Nanobody variants against a Methylobacteriaceae DUF6883 domain-containing protein

Target, the DUF6883 domain-containing protein: MIDEGWWPVLEIPDGKLVDYLLNPEHPTGGPKARFFLSFGFDRSRPQELGRALLAQADALYGTEALRLVQVDGRVRLVVEGPIAAPDGRRPRVRVVWQQQAAIAWRLITAVPLTR

Starting nanobody, numbered sequentially: QVQLVESGGGLVQAGGSLRLSCAASGRPASKYNMGWYRQAPGKQRELVAAITVDGTTEYGDFVKGRFTISRGNAKNTVYLQMNSLSVEDTAVYYCAATPPFKMDGGLRWYQFFIYWGQGTQVTVSS

Predicted structure:
Amino acid sequence: MIDEGWWPVLEIPDGKLVDYLLNPEHPTGGPKARFFLSFGFDRSRPQELGRALLAQADALYGTEALRLVQVDGRVRLVVEGPIAAPDGRRPRVRVVWQQQAAIAWRLITAVPLTR
Amino acid sequence: QVQLVESGGGLVQAGGSLRLSCAASGRPASKYNMGWYRQAPGKQRELVAAITVDGTTEYGDFVKGRFTISRGNAKNTVYLQMNSLSVEDTAVYYCAATPPFKMDGGLRWYQFFIYWGQGTQVTVSS
Repeated sequence: MIDEGWWPVLEIPDGKLVDYLLNPEHPTGGPKARFFLSFGFDRSRPQELGRALLAQADALYGTEALRLVQVDGRVRLVVEGPIAAPDGRRPRVRVVWQQQAAIAWRLITAVPLTR
Repeated sequence: QVQLVESGGGLVQAGGSLRLSCAASGRPASKYNMGWYRQAPGKQRELVAAITVDGTTEYGDFVKGRFTISRGNAKNTVYLQMNSLSVEDTAVYYCAATPPFKMDGGLRWYQFFIYWGQGTQVTVSS
């Protein structure tokens, strides 16, 4: 459980936005990119997706929608909930961050939630 | 989750000084990267100054050493000291906050502010 005194520093690799989550031609990320693009996100403005992911994590801090899980000896932070899209909709997404240091967490992926 | 309220705006003569304050509530300002933006009528909003949780600062090019962003000793306040004001500095000034994060690429972290205050008017008369 993340307690109230713990404040993660999130790391968003530029390539995760531009080359993966907003790249419809990416071999494994293409379907994810097509999802985000369909809500008005745009590869030429990757900061819009970055802001949406940061806002989701910050809004859900201290709730059950943020979970710590262990995968292959590494700790991940899983955040599930809506994000604010440029077209005004609020799609629900699961965002996964992986611990890089005691308080540093690097974006791994974001995937649509179908419900 | 964090609410931001600016104060300290007003009318000042050219060459004068003014200090803006931003009070955070709900969550402490010390937990966020903080910034000041401004918007003059008919212009796009532009960065004035920004400060990270560890104290690293960035300034807009037009600042030219005249303004200083700082954190108050209390956890909930950020200041903008503005010196040598000119009529071109007339604008609404906004306080902004974003959770601390890192970028590794061409994007700049101060493009990612997500919480905004209501703004305070600064008017510089000649």

All structures and binding effects described here were computed rather than measured.

1. The first candidate carried I114Y in CDR3, where the isoleucine rested against the target's helical residues R51 and A55. Predicted binding was worse than that of the template, the best design so far. No reliable pose emerged, though a tyrosine ring may have been too bulky for this spot.

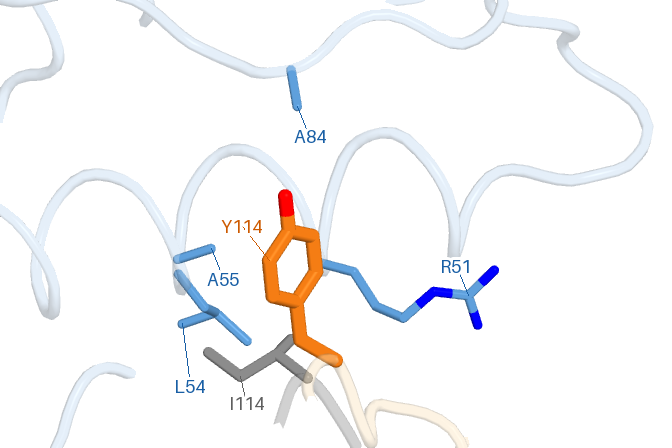
I114Y near target R51, L54, A55 and A84, with the old side chain gray, the new one orange and target residues blue. The close-ups each come from a single predicted structure, whose polar contacts are dashed; only those that persist from model to model count as bonds in the text.

2. I114D replaced the same isoleucine, beside target R51 and A55, with an acid. The mutation was predicted to hinder binding. The complex could not be modelled with confidence, but together with the tyrosine result, this suggested a preference for an aliphatic side chain despite the nearby arginine.

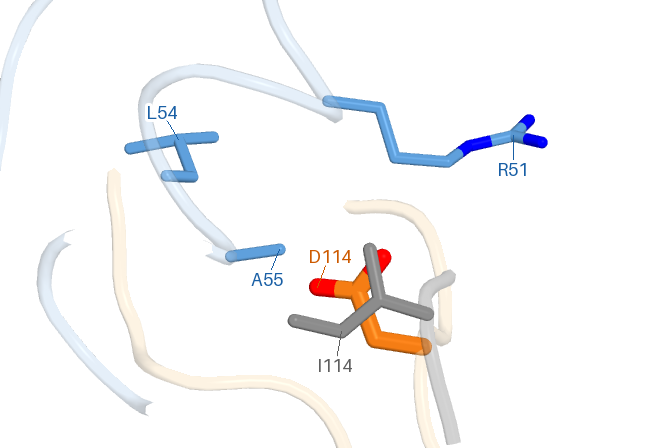
I114D with target R51, L54 and A55.

3. Y32K changed a CDR1 tyrosine that contacted target W7 and D58 and hydrogen-bonded to the latter. When evaluated, it hurt computed binding. The binder's placement was uncertain, but lysine's charge probably could not make up for the lost ring and hydroxyl.

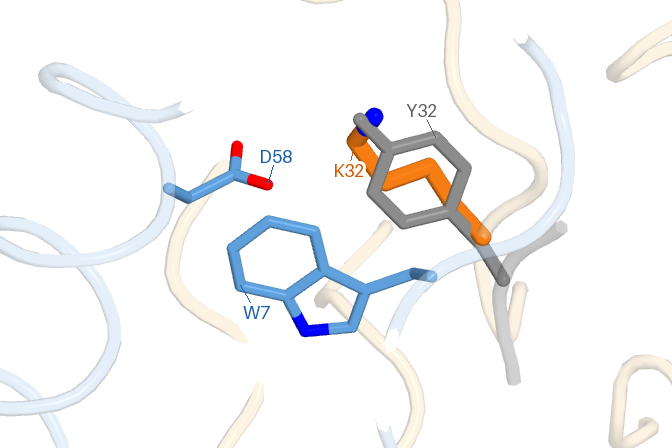
Y32K with target W7 and D58.

4. F101V and Y115N came together in CDR3. F101 had touched target L10 and L54, while Y115 lay against target D58 and hydrogen-bonded to it. The pair was flagged for a large predicted affinity gain and became the template. V101 contacted target I12 and L54, and N115 only grazed D58. Binder P99 also gained contact with target W7, and binder I114 with target L54 and D58. Smaller side chains may have let the loop settle closer, though neither mutation could be credited alone.

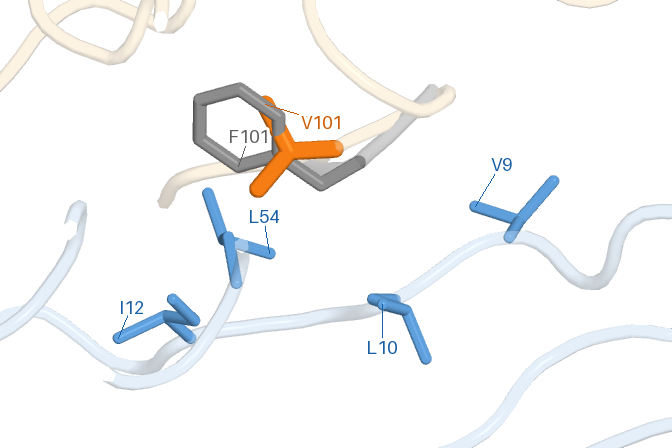
F101V with target V9, L10, I12 and L54.

5. F113R altered a CDR3 residue that only brushed target R51. The computed call was much weaker binding than the template's. No dependable pose was available to explain it. Repulsion from R51 was one possibility, and loss of a ring supporting the loop was another.

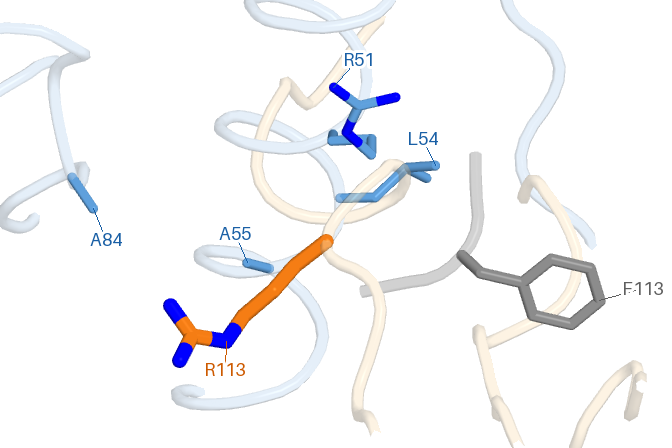
F113R laid onto the earlier design's pose, with target R51, L54, A55 and A84.

6. R27N replaced a CDR1 arginine that touched target W7 and held target D58 through a salt bridge and a hydrogen bond to its backbone. The mutant was expected to bind far less avidly than the template. N27 made no lasting contact with the target, presumably lacking both the reach and the charge.

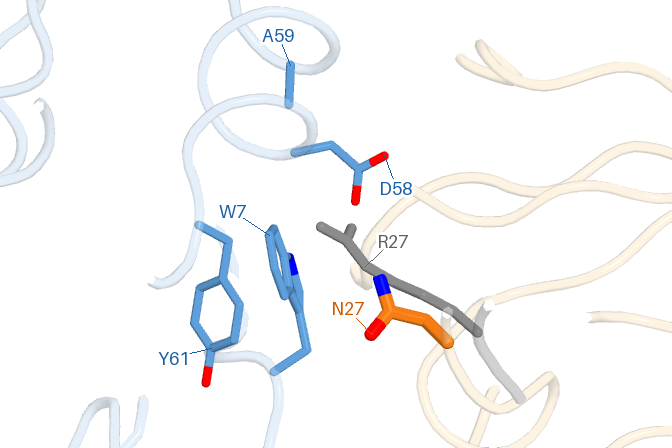
R27N with target W7, D58, A59 and Y61.

7. D104I changed a CDR3 aspartate that scarcely reached target I12 and D14. Predicted binding was far better than the template's, and the mutation was kept. I104 nestled against target E11, P13 and R106 and formed backbone-to-backbone hydrogen bonds with I12 and D14. The likely benefit was trading a negative charge near two target acids for a nonpolar group that could cover the proline.

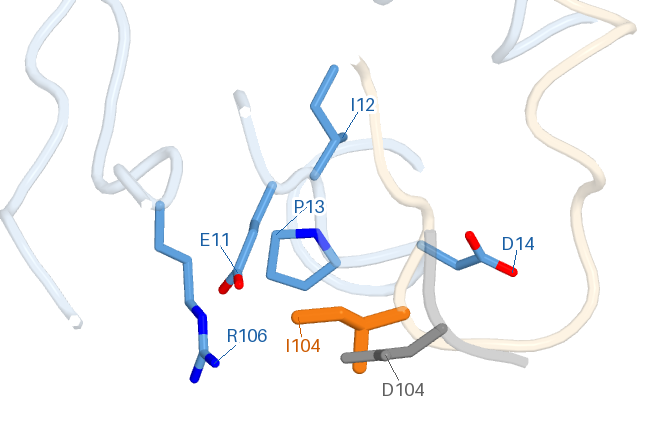
D104I with target E11, I12, P13, D14 and R106.

8. This candidate combined Y32R and I104L. Y32 had engaged target W7 and D58, and the I104 side chain target E11, P13 and R106. The combination was predicted to hinder binding. L104 preserved the old contacts and added side-chain contact with target I12. R32 formed a salt bridge to target D58 but missed W7, which binder P28 now touched, and binder R27 lost its own bridge to D58. The arginines may have competed for one acid, although this candidate alone could not separate the mutations.

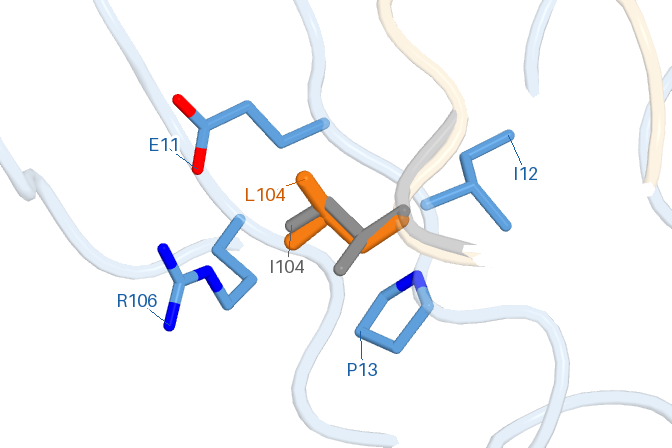
I104L with target E11, I12, P13 and R106.

9. M103I swapped a CDR3 methionine that leaned on target I12. On evaluation it helped computed binding, so it joined the template. I103 contacted target D14 instead. That shift did not obviously explain the gain, though a branched, less flexible side chain might have steadied the loop.

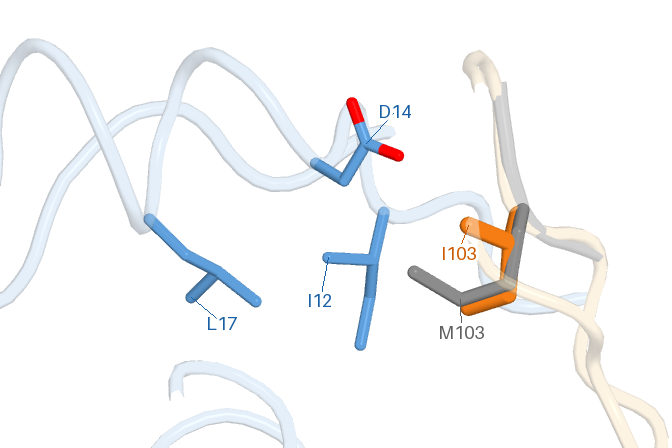
M103I with target I12, D14 and L17.

10. G105R put arginine in place of a CDR3 glycine in marginal contact with target D14. It was flagged for a large predicted affinity loss. R105 hardly engaged D14 either, while binder I103 lost its contact with that aspartate and binder G106 lost its backbone hydrogen bond to it. The loop may have needed glycine's conformational freedom.

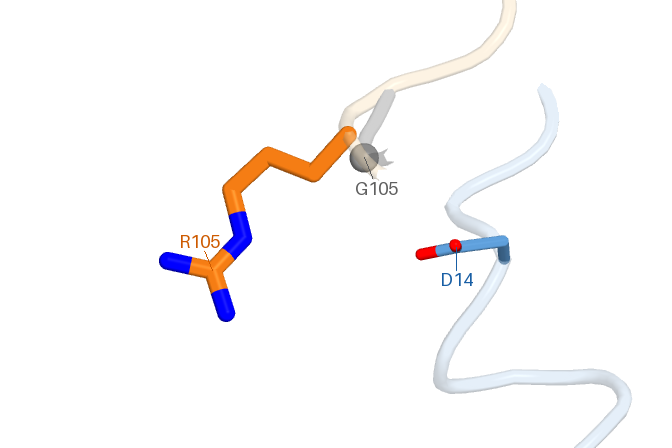
G105R with target D14.

11. I104L was next made alone, at the isoleucine lying against target E11, P13 and R106. The computed call was essentially unchanged binding, and the template kept isoleucine. Leucine retained the backbone hydrogen bonds and touched target I12, P13 and R106. Either aliphatic residue seemed to fit, pointing to Y32R as the likely problem in candidate 8.

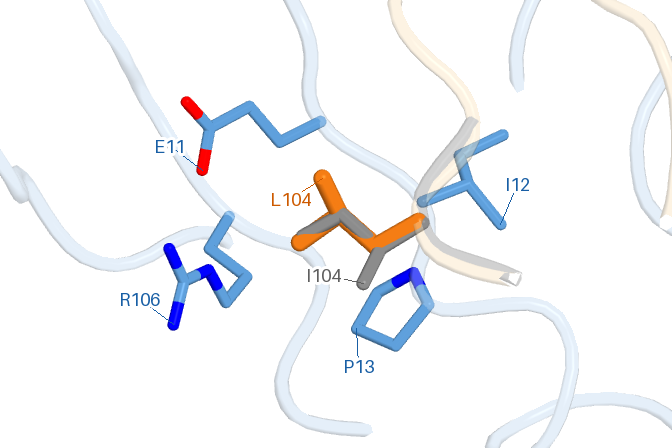
I104L with target E11, I12, P13 and R106.

12. K102A trimmed a CDR3 lysine that touched target E11 and paired its backbone with target L10 and I12. The mutant was expected to bind about as well as the template and was not adopted. A102 lost the E11 contact but kept the pairing, suggesting that the main chain did the work along this target strand.

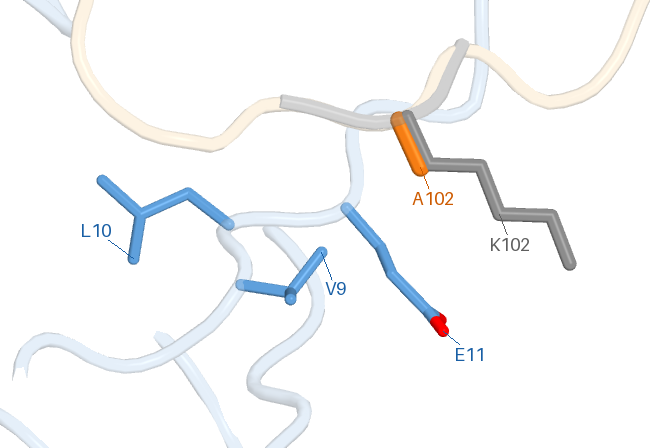
K102A with target V9, L10 and E11.

13. L107D replaced a CDR3 leucine that lay against target D14 and hydrogen-bonded to it through its backbone. Predicted binding was worse than the template's. D107 had no persistent target contact, binder G106 lost its bond to D14, and binder K102 left target E11. A new hydrogen bond from binder Q111 to target Q47 apparently did not compensate. Repulsion between the aspartates probably displaced the loop.

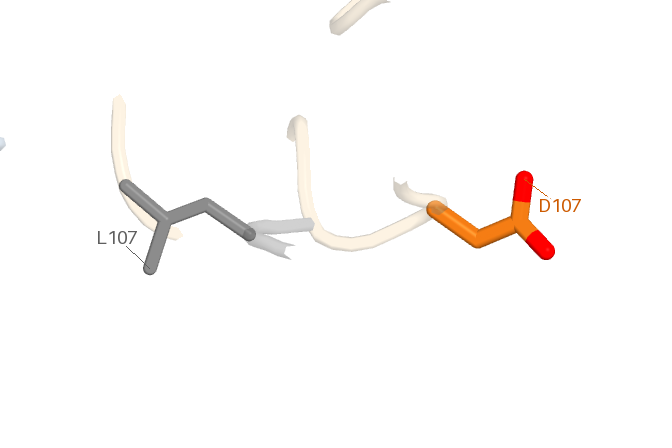
L107D, with the old binder laid onto the new pose and no target residue close enough to draw.

14. G105P returned to the glycine that skimmed target D14. It was predicted to hinder binding severely. P105 also scarcely met D14, while binder I103 shifted from target D14 to I12, and binder I104 lost target P13 and R106. As with arginine, the damage fell on neighbours, supporting a role for glycine in shaping the loop.

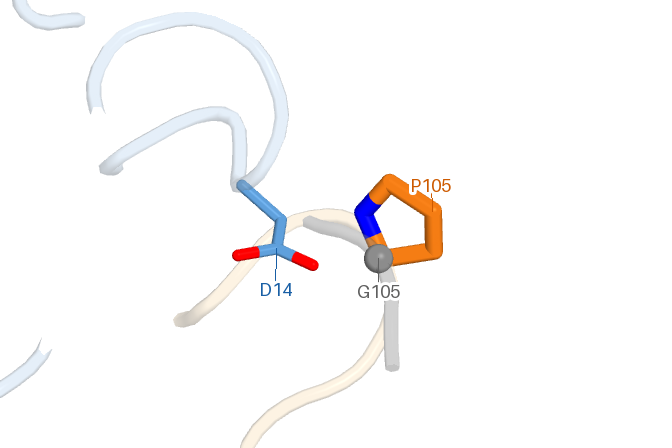
G105P with target D14.

15. G106S changed the next binder glycine, whose backbone hydrogen-bonded to target D14. It neither helped nor hurt computed binding appreciably, so the template stayed. S106 kept that bond and added another to D14 through its side chain, perhaps gaining little over bonding with water.

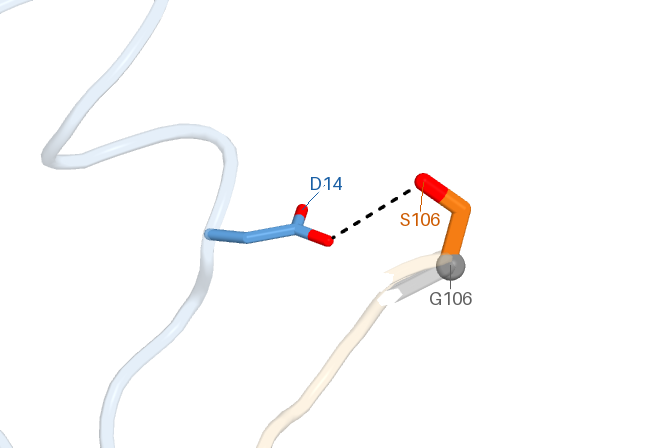
G106S with target D14.

16. I104D restored the starting aspartate where isoleucine contacted target E11, P13 and R106. It was flagged for a predicted affinity loss. The backbone bonds to target I12 and D14 survived, but D104 sat near the like-charged E11. Binder P100 and I103 lost contact with target W7 and D14 respectively, while binder K31 and L107 gained target W6 and P46. With backbone pairing intact, repulsion and lost nonpolar contact were the likely causes.

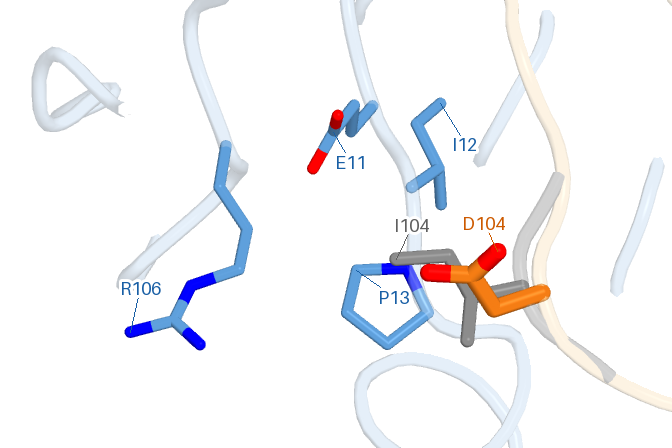
I104D with target E11, I12, P13 and R106.

The best design was candidate 9, carrying F101V, M103I, D104I and Y115N. Its interface was confidently modelled, and its predicted binding was far better than the start's.

Final sequence: QVQLVESGGGLVQAGGSLRLSCAASGRPASKYNMGWYRQAPGKQRELVAAITVDGTTEYGDFVKGRFTISRGNAKNTVYLQMNSLSVEDTAVYYCAATPPVKIIGGLRWYQFFINWGQGTQVTVSS

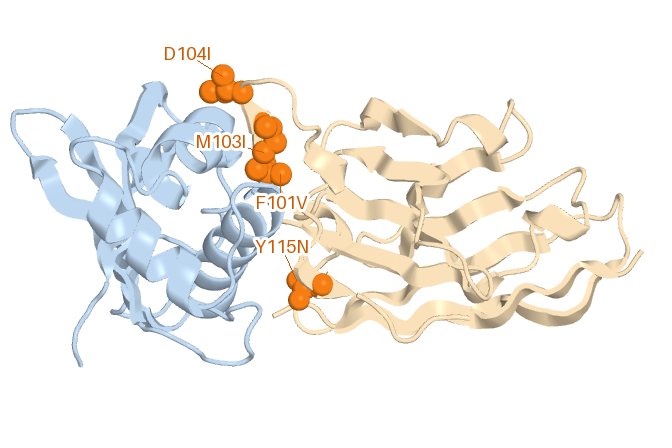
The final complex, with the target pale blue, the binder pale orange and side chains that differ from the start as orange spheres.

Overall, the predictions favored a CDR3 whose backbone at positions 100, 102 and 104 paired with target L10, I12 and D14. Binder position 102 accepted lysine or alanine, 103 preferred isoleucine to methionine, and 104 suited isoleucine or leucine. Glycine at 105, glycine or serine at 106, and leucine at 107 kept the loop against target D14. Nonpolar binder residues V101, F112 and I114 covered the helical surface around target L54, although valine was only assessed together with the small N115. In CDR1, R27 and Y32 held target D58 through a salt bridge and hydrogen bonds.

The predictions disfavored aspartate at binder positions 104, 107 and 114, tyrosine at 114, arginine at 113, asparagine at 27, and lysine and probably arginine at 32. Both replacements of binder G105 carried a large predicted cost, even though that residue itself hardly met the target.